# Editing a nanobody against UPF0102 protein BN710_01874

The target is UPF0102 protein BN710_01874 from Clostridia.

Target sequence: MKINKSGAWGEIFAARYLRDSGYKIITGNFRSRLGEIDLIAQKGKYICFVEVKTRGEERWYEPKEAVNFSKQEKLIATSKLFMKAYPGGKQPRFDVCEVFLDDKFKLKEINYIENAFTESV

Starting nanobody, numbered sequentially rather than by an antibody scheme: QVQLQESGGGLVQAGGSLRLSCTTSGRDVIPIISSWFRQAPGEEREFVGAIFARFGGEDYADSVKGRFTISRDNAKNTFYLQMNSLKTEDTAVYYCAALVHGLGGDDDAEIYWGQGTQVTVSS

This is the structural model for those sequences.
């Protein structure tokens, strides 16, 4: 089994960033038959479903990468399962946390993108 | 397969207290989310409160904040809703819900519901 060390560090740094930014982290690696959500956190009136994207040095200068439509659909479907157990009156929000690591897995930058996409219905 | 069973419902006077229990059986598992909902006659089911297994904590609907508290006893596979300072508008069928890992795949989540227990608050 190959473990994606870059991705694992990315999720750790993203979670740390969220806590340092005043978010209360609810859970990580929330998996369902419909898809997976990397982090779920709340702040104020929002419950945020966060996709973590880790970039190595070779991709640091690439343009911001949009979450493709298929991935958006999976994230939305998976979030609805979570929200059945916790509707809470909180407003769902879908965010992207870009984590930039060097080749020794040291954090160089985080670019946090609120409302990276919304449910189109 | 996981089953949830509520208990502790009944008739109580306004201003009183009542404690509901929700016991999980079928699997020995700590839910990711343990929640309470309620439904009054002619109304949609509404969220009451939830607690999380790890990181999170707890959250409550505004209408019950400060009066209701959710707790759990993992050794008994049970979580509770302590309801204090009850009002007539708290009259409803109360349902427990649990978001747990599914049996159909590694770490797949599934939601389970209890059958409901009636709470009636008289003036």
């Amino acid at each position: 089994m190959k473990i994606n060390k870059s991705g694992a560090w990315g999720e750790i740094f993203a979670a740390r960033y969220l806590r340092d930014s005043g978010y209360k982290i609810i859970t990580g690696n929330f998996r369902s038959r419909l898809g997976e959500i990397d982090l779920i956190a709340q702040k104020g009136k929002y419950i945020c479903f966060v996709e973590v994207k880790t970039r190595g040095e070779e991709r640091w200068y690439e343009p911001k990468e949009a979450v493709n439509f298929s991935k958006q659909e999976k994230l939305i479907a998976t979030s609805k399962l979570f929200m059945k157990a916790y509707p809470g009156g909180k407003q769902p929000r879908f965010d992207v946390c870009e984590v930039f690591l060097d080749d020794k897995f040291k954090l160089k930058e985080i670019n946090y993108i609120e409302n990276a996409f919304t449910e189109s219905v | 397969q996981v089953q949830l069973q509520e208990s502790g419902g009944g008739l109580v006077q306004a201003g009183g207290s009542l404690r509901l229990s929700c016991t999980t059986s079928g699997r020995d598992v700590i839910p990711i989310i343990s929640s309470w909902f309620r439904q009054a006659p002619g109304e949609e089911r509404e969220f009451v409160g939830a607690i999380f297994a790890r990181f999170g904590g707890e959250d409550y609907a505004d209408s019950v904040k400060g009066r209701f508290t959710i707790s759990r006893d993992n050794a008994k596979n049970t979580f509770y809703l302590q309801m204090n300072s009850l009002k007539t508008e708290d009259t409803a069928v109360y349902y427990c819900a649990a978001l747990v890992h599914g049996l159909g795949g590694d770490d797949d989540a599934e939601i389970y519901w209890g059958q409901g227990t009636q709470v009636t608050v008289s003036s």

All structures and binding changes here are computed predictions, not laboratory measurements.

## Round 1: A50W/L99M

Binder A50 in CDR2 grazes target A85 and Y86, while L99 in CDR3 rests against target F30, L81, F82 and A85. Engineered into the starting design, A50W/L99M greatly loosens predicted binding.

The variant has no reliable pose, so contacts cannot explain the loss, though tryptophan may be too large for an alanine's space. The starting design remains the incumbent.

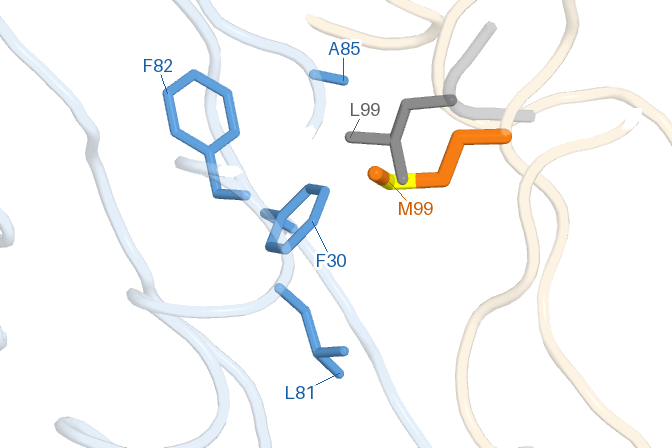
L99M beside target F30, L81, F82 and A85, with the old side chain gray, the new one orange and the target's residues blue. Throughout, dashed lines are the polar contacts of just the one model drawn; a bond that most other predictions lack is treated as absent in the text.

## Round 2: L99A/I111L

Binder L99 occupies the hydrophobic patch around target F30 and L81, and I111 in CDR3 meets the target helix at L81, K84 and A85. Carrying L99A/I111L, the modelled complex appears less stable than the incumbent.

The nanobody's placement becomes uncertain. Alanine plausibly leaves a gap where leucine covers the patch, but the edits are not separated. Neither is kept.

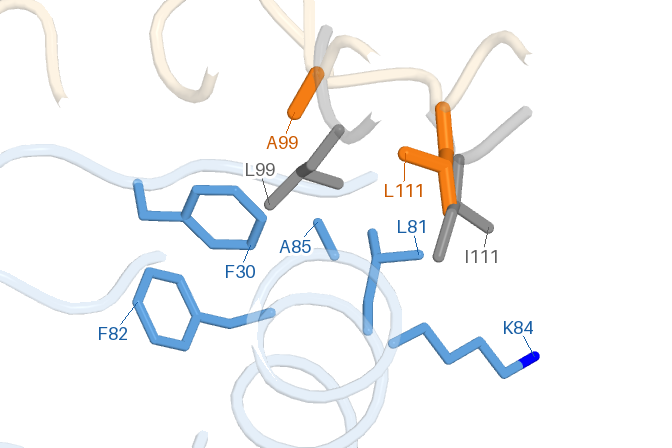
L99A and I111L with target F30, L81, F82, K84 and A85.

## Round 3: S35D/F55H

Binder S35 in CDR1 hydrogen-bonds to the backbone of target A85, and F55 in CDR2 lies against target I25 and T27. S35D/F55H is evaluated for its effect on binding, and the computed call is strongly unfavorable.

No dependable pose emerges. Charged aspartate cannot donate a hydrogen bond as serine does, and histidine is more polar than phenylalanine, so either could be responsible. The incumbent stands.

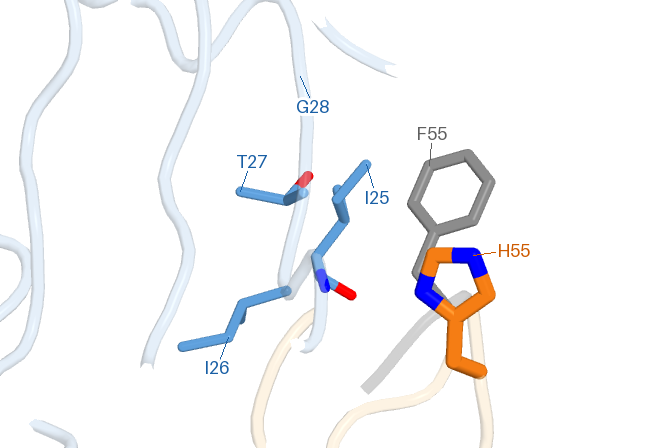
F55H, overlaid on the earlier design's pose, with target I25, I26, T27 and G28.

## Round 4: F52V/F55Y

In CDR2, binder F52 contacts target I26 and Y86, while F55 covers target strand residues I25 and T27. F52V/F55Y boosts predicted affinity, and the variant becomes the incumbent.

V52 retains target Y86, and Y55 extends its reach to target G28. Binder R54 and the E58 backbone gain hydrogen bonds to target G28 and K24, respectively, while binder D59 loses its bond to target Y86. The smaller valine may let the loop settle along the strand.

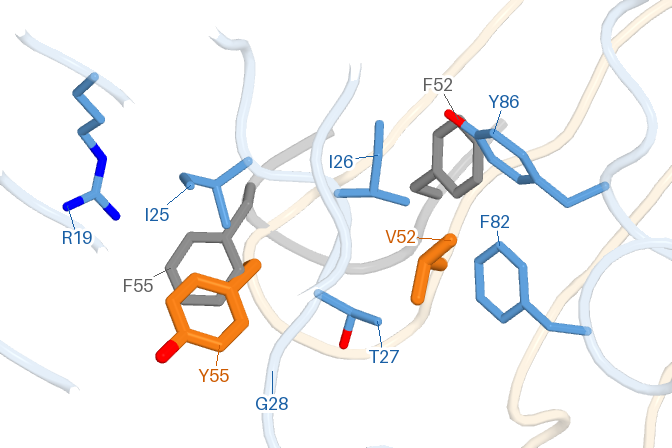
F52V and F55Y with target I25, I26, T27, G28 and Y86.

## Round 5: I32V/G105S

Binder I32 in CDR1 touches target F30, whereas G105 in CDR3 has no lasting contact. Engineered into the incumbent, I32V/G105S roughly preserves predicted binding.

V32 still meets target F30, and S105 finds no steady partner, suggesting that both positions accept small changes. With no clear gain, the pair is set aside.

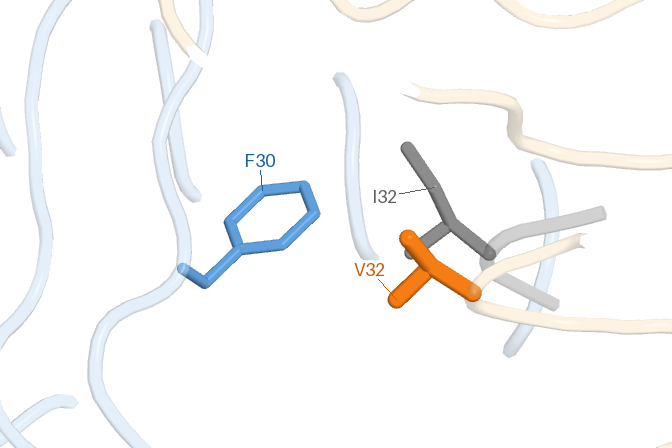
I32V next to target F30.

## Round 6: G57V/I111L

Binder G57 in CDR2 only brushes target I25, I26 and Y86, and I111 leans on target K84 and A85. Carrying G57V/I111L, the modelled complex appears far more stable than the incumbent and replaces it.

V57 packs against target K24 and I26, and binder V52 picks up I26 too, although binder E58 loses its backbone hydrogen bonds. L111 keeps only target K84. Valine filling space beside the strand is the likelier source of the gain, but it is not tested alone.

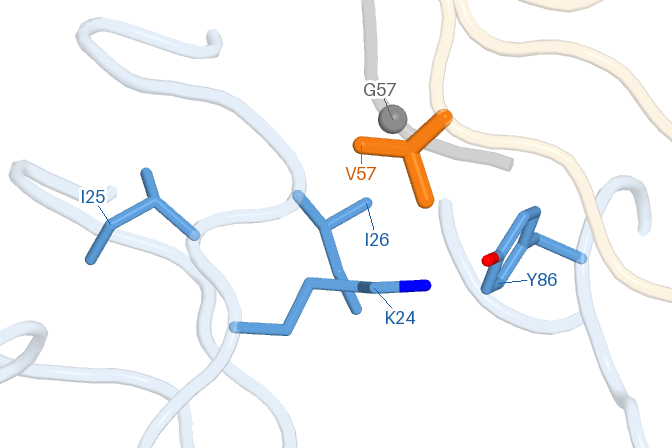
G57V with target K24, I25, I26 and Y86.

## Round 7: H101D/L111W

In CDR3, binder H101 skims target R31, and L111 sits against target K84. The predicted effect of H101D/L111W on binding is strongly unfavorable.

The variant cannot be placed reliably, leaving the cause open. Tryptophan may crowd the target helix, or the new charge may disturb CDR3. Both edits are dropped.

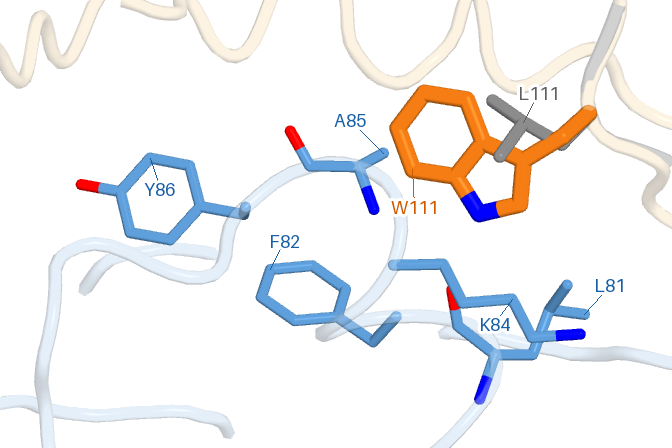
L111W, overlaid on the earlier design's pose, with target L81, K84 and A85.

## Round 8: I33V/A109V

Binder I33 in CDR1 nestles among target F82, A85 and Y86, while A109 in CDR3 touches target S32. I33V/A109V leaves predicted affinity about the same.

V33 keeps the same partners, and V109 adds target F30 and L81. These modest size changes seem to fit without bringing a net benefit, so the incumbent stays.

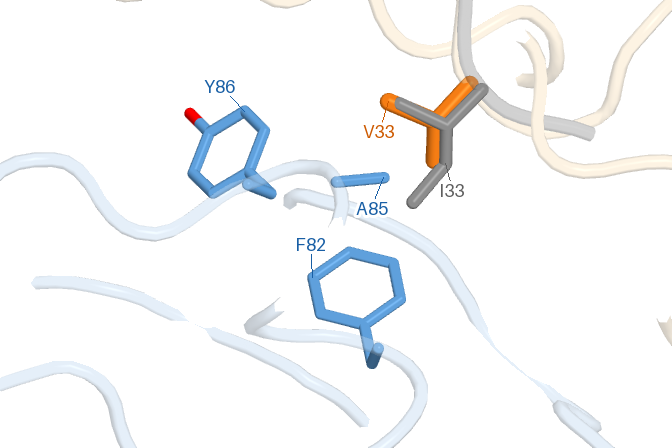
I33V among target F82, A85 and Y86.

## Round 9: R54N/A109I

Binder R54 in CDR2 lies along target T27 and G28, hydrogen-bonding to the G28 backbone, and A109 meets target S32. Built into the incumbent, R54N/A109I sharply weakens predicted binding.

N54 hardly reaches the strand, while I109 spreads across target F30, R31, S32 and L81. Losing arginine's reach and hydrogen bond may outweigh that packing, or isoleucine may itself be too bulky. Neither edit is retained.

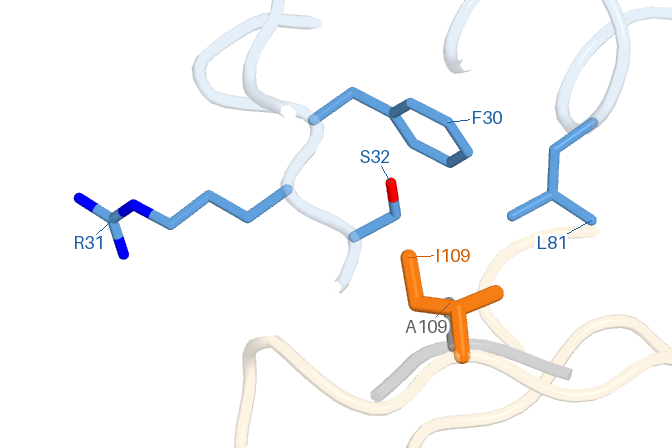
A109I with target F30, R31, S32 and L81.

## Round 10: A50M/D108N

Binder A50 now abuts target Y86, and D108 in CDR3 lightly touches target S32 and R33. With A50M/D108N, the computed complex appears much less stable than the incumbent, which is kept.

M50 still contacts target Y86, and N108 hydrogen-bonds to the target R33 backbone. However, binder I33 and V52 lose Y86, and binder D107 loses its backbone bond to R33. Methionine may be displacing its neighbors from the tyrosine.

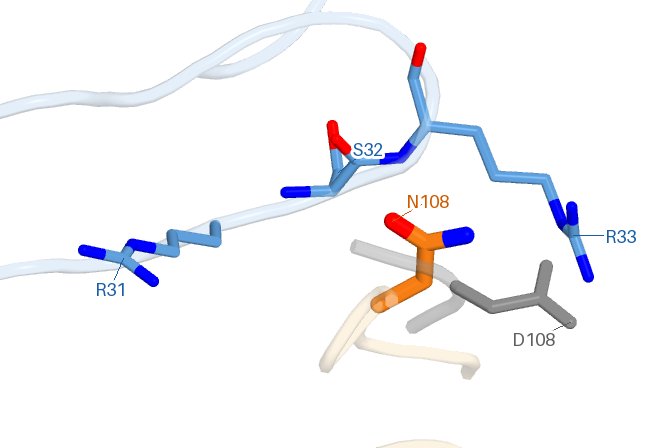
D108N beside target R31, S32 and R33.

## Round 11: V57A/D107R

Binder V57 covers target K24 and I26, while D107 in CDR3 bonds backbone to backbone with target R33. V57A/D107R is assessed for binding, and the predicted call is unfavorable.

A57 holds target I26 but gives up K24, and R107 merely grazes target R31, without the backbone bond. Both reduced packing and a shifted CDR3 could contribute. The incumbent is unchanged.

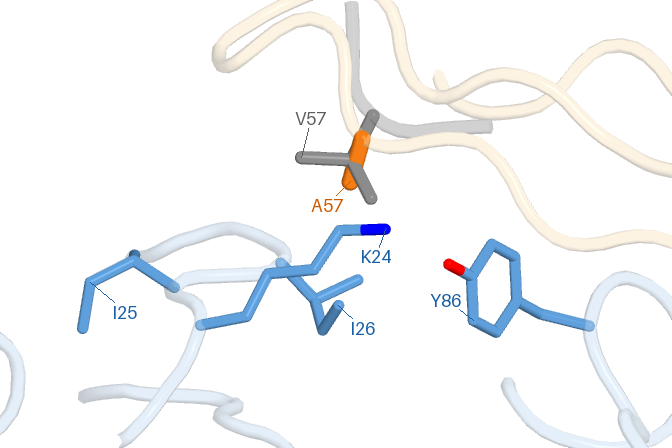
V57A with target K24, I25, I26 and Y86.

## Round 12: Y55W/A109L

Binder Y55 rests on target I25 and T27, and A109 on target S32. Y55W/A109L severely compromises predicted affinity and is discarded.

W55 adds target I26, which binder V52 loses, and L109 adds target F30 and R31. The contacts do not readily explain so large a drop, though the bigger side chains may strain the fit.

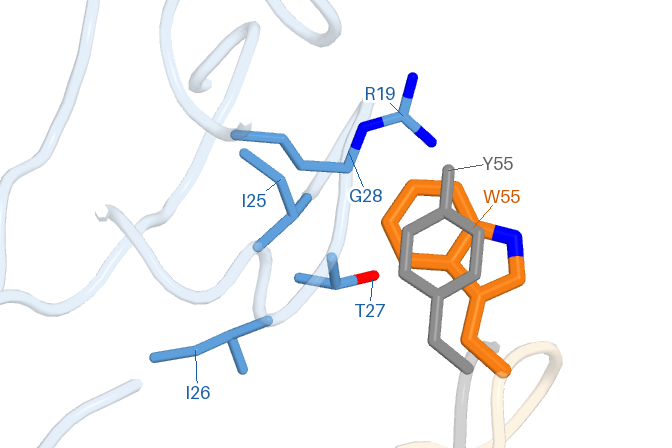
Y55W near target R19, I25, I26, T27 and G28.

## Round 13: I33L/R54Y

Binder I33 contacts target F82, A85 and Y86, and R54 hydrogen-bonds to the target G28 backbone. Engineered into the incumbent, I33L/R54Y is predicted to loosen binding greatly.

There is no trustworthy pose to inspect. Tyrosine may fail to reproduce arginine's hydrogen bond, and leucine's different branching may suit the helix poorly. The pair is not carried forward.

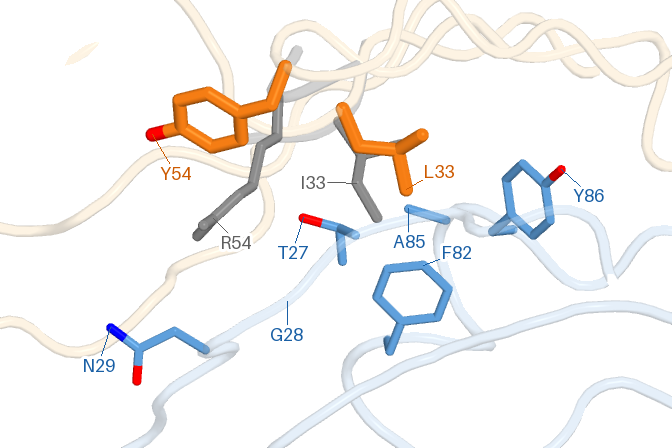
I33L and R54Y with target T27, G28, F82, A85 and Y86.

## Round 14: V52S/E58M

In CDR2, binder V52 bridges target I26, T27 and Y86, while E58 just reaches Y86. Carrying V52S/E58M, the modelled complex appears less stable than the incumbent.

M58 gains packing with target I26, F82 and Y86, but S52 retains only a faint touch on I26, and binder R54 loses its hydrogen bond. Small, polar serine probably fills this hydrophobic junction poorly. The incumbent holds.

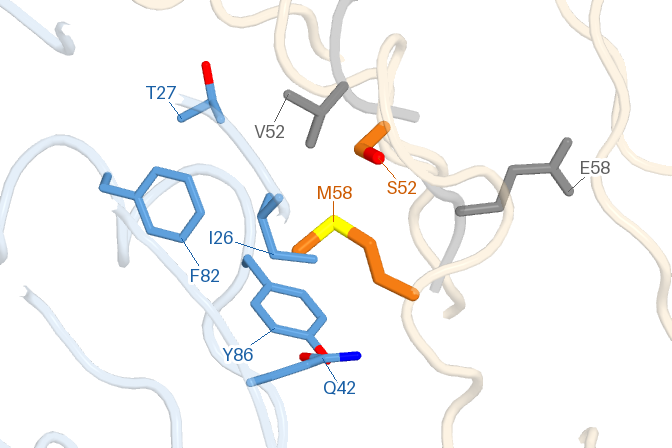
V52S and E58M with target I26, T27, Q42, F82 and Y86.

## Round 15: Y55D/A109N

The ring of binder Y55 lies over target I25 and T27, and A109 adjoins target S32. For Y55D/A109N, the computed verdict on binding is strongly unfavorable.

D55 scarcely contacts the strand. N109 hydrogen-bonds to the target R31 backbone, but binder R54 and D107 lose their bonds. A short carboxylate is probably a poor substitute for a ring beside target I25. Both edits are rejected.

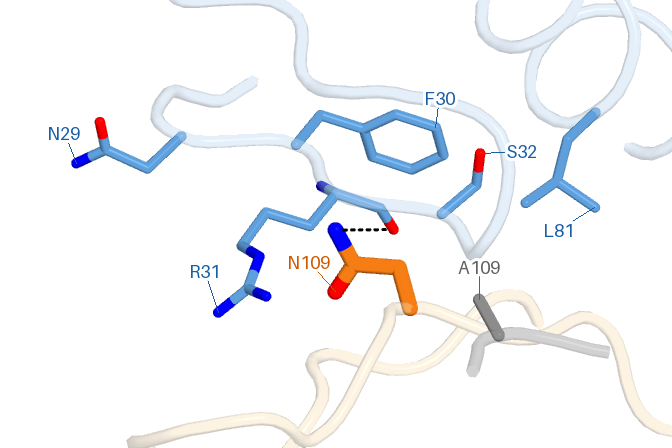
A109N with target N29, F30, R31, S32 and L81.

## Round 16: I33V/Y55F

Binder I33 sits against target F82, A85 and Y86, and Y55 against target I25 and T27. I33V/Y55F spares predicted affinity without clearly improving it, so the incumbent remains.

Both new residues keep those partners, suggesting that the ring at position 55 matters more than its hydroxyl.

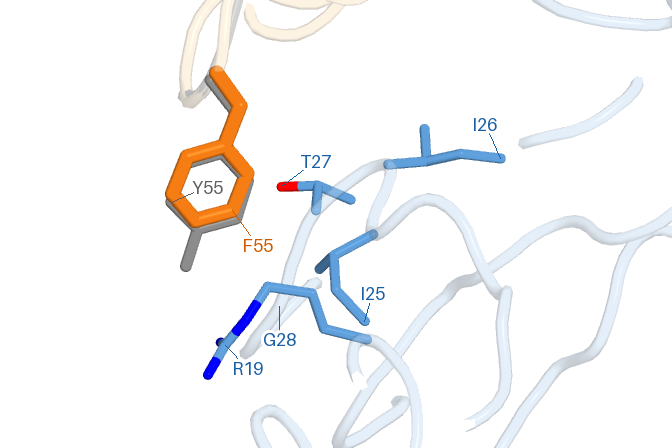
Y55F near target R19, I25, I26, T27 and G28.

## The final design and what this target favors

The best design carries F52V/F55Y/G57V/I111L and is predicted to bind far better than the start, with a confidently modelled interface.

Final sequence: QVQLQESGGGLVQAGGSLRLSCTTSGRDVIPIISSWFRQAPGEEREFVGAIVARYGVEDYADSVKGRFTISRDNAKNTFYLQMNSLKTEDTAVYYCAALVHGLGGDDDAELYWGQGTQVTVSS

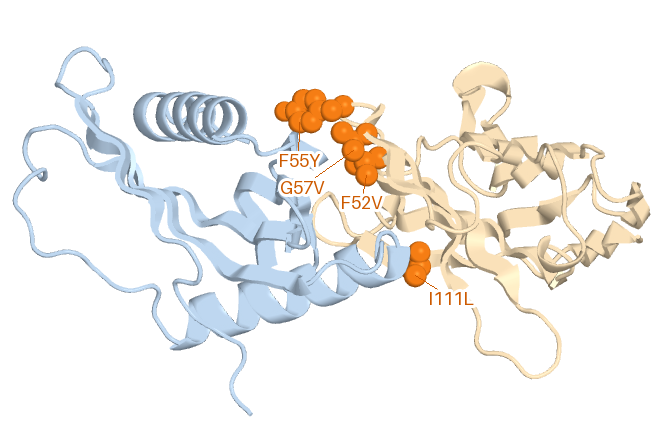
The whole final complex, with the target pale blue, the binder pale orange and the side chains that differ from the start as orange spheres.

Along the target strand from K24 to G28, the predictions favor a close-fitting CDR2: compact hydrophobic valines at binder positions 52 and 57, tyrosine or phenylalanine at 55, and arginine at 54 to reach the backbone.

Around target F30 and L81 through Y86, they favor aliphatic binder residues: isoleucine or valine at 32 and 33, alanine at 50, and leucine at 99 and 111. Binder S35 and D107 supply hydrogen bonds to the target backbone, framework F37 and F47 cover target P87, and binder D59 forms a salt bridge with target K90. Binder position 109 accepts alanine or valine.

The predictions disfavor designs with more bulk at 50, tryptophan at 55 or 111, residues larger than valine at 109, alanine at 57 or 99, small polar residues at 52 or 55, or a replacement for R54. Because every edit comes paired, these preferences are inferences. New contacts alone are a poor guide, since several variants add them while disturbing existing ones and are predicted to bind worse.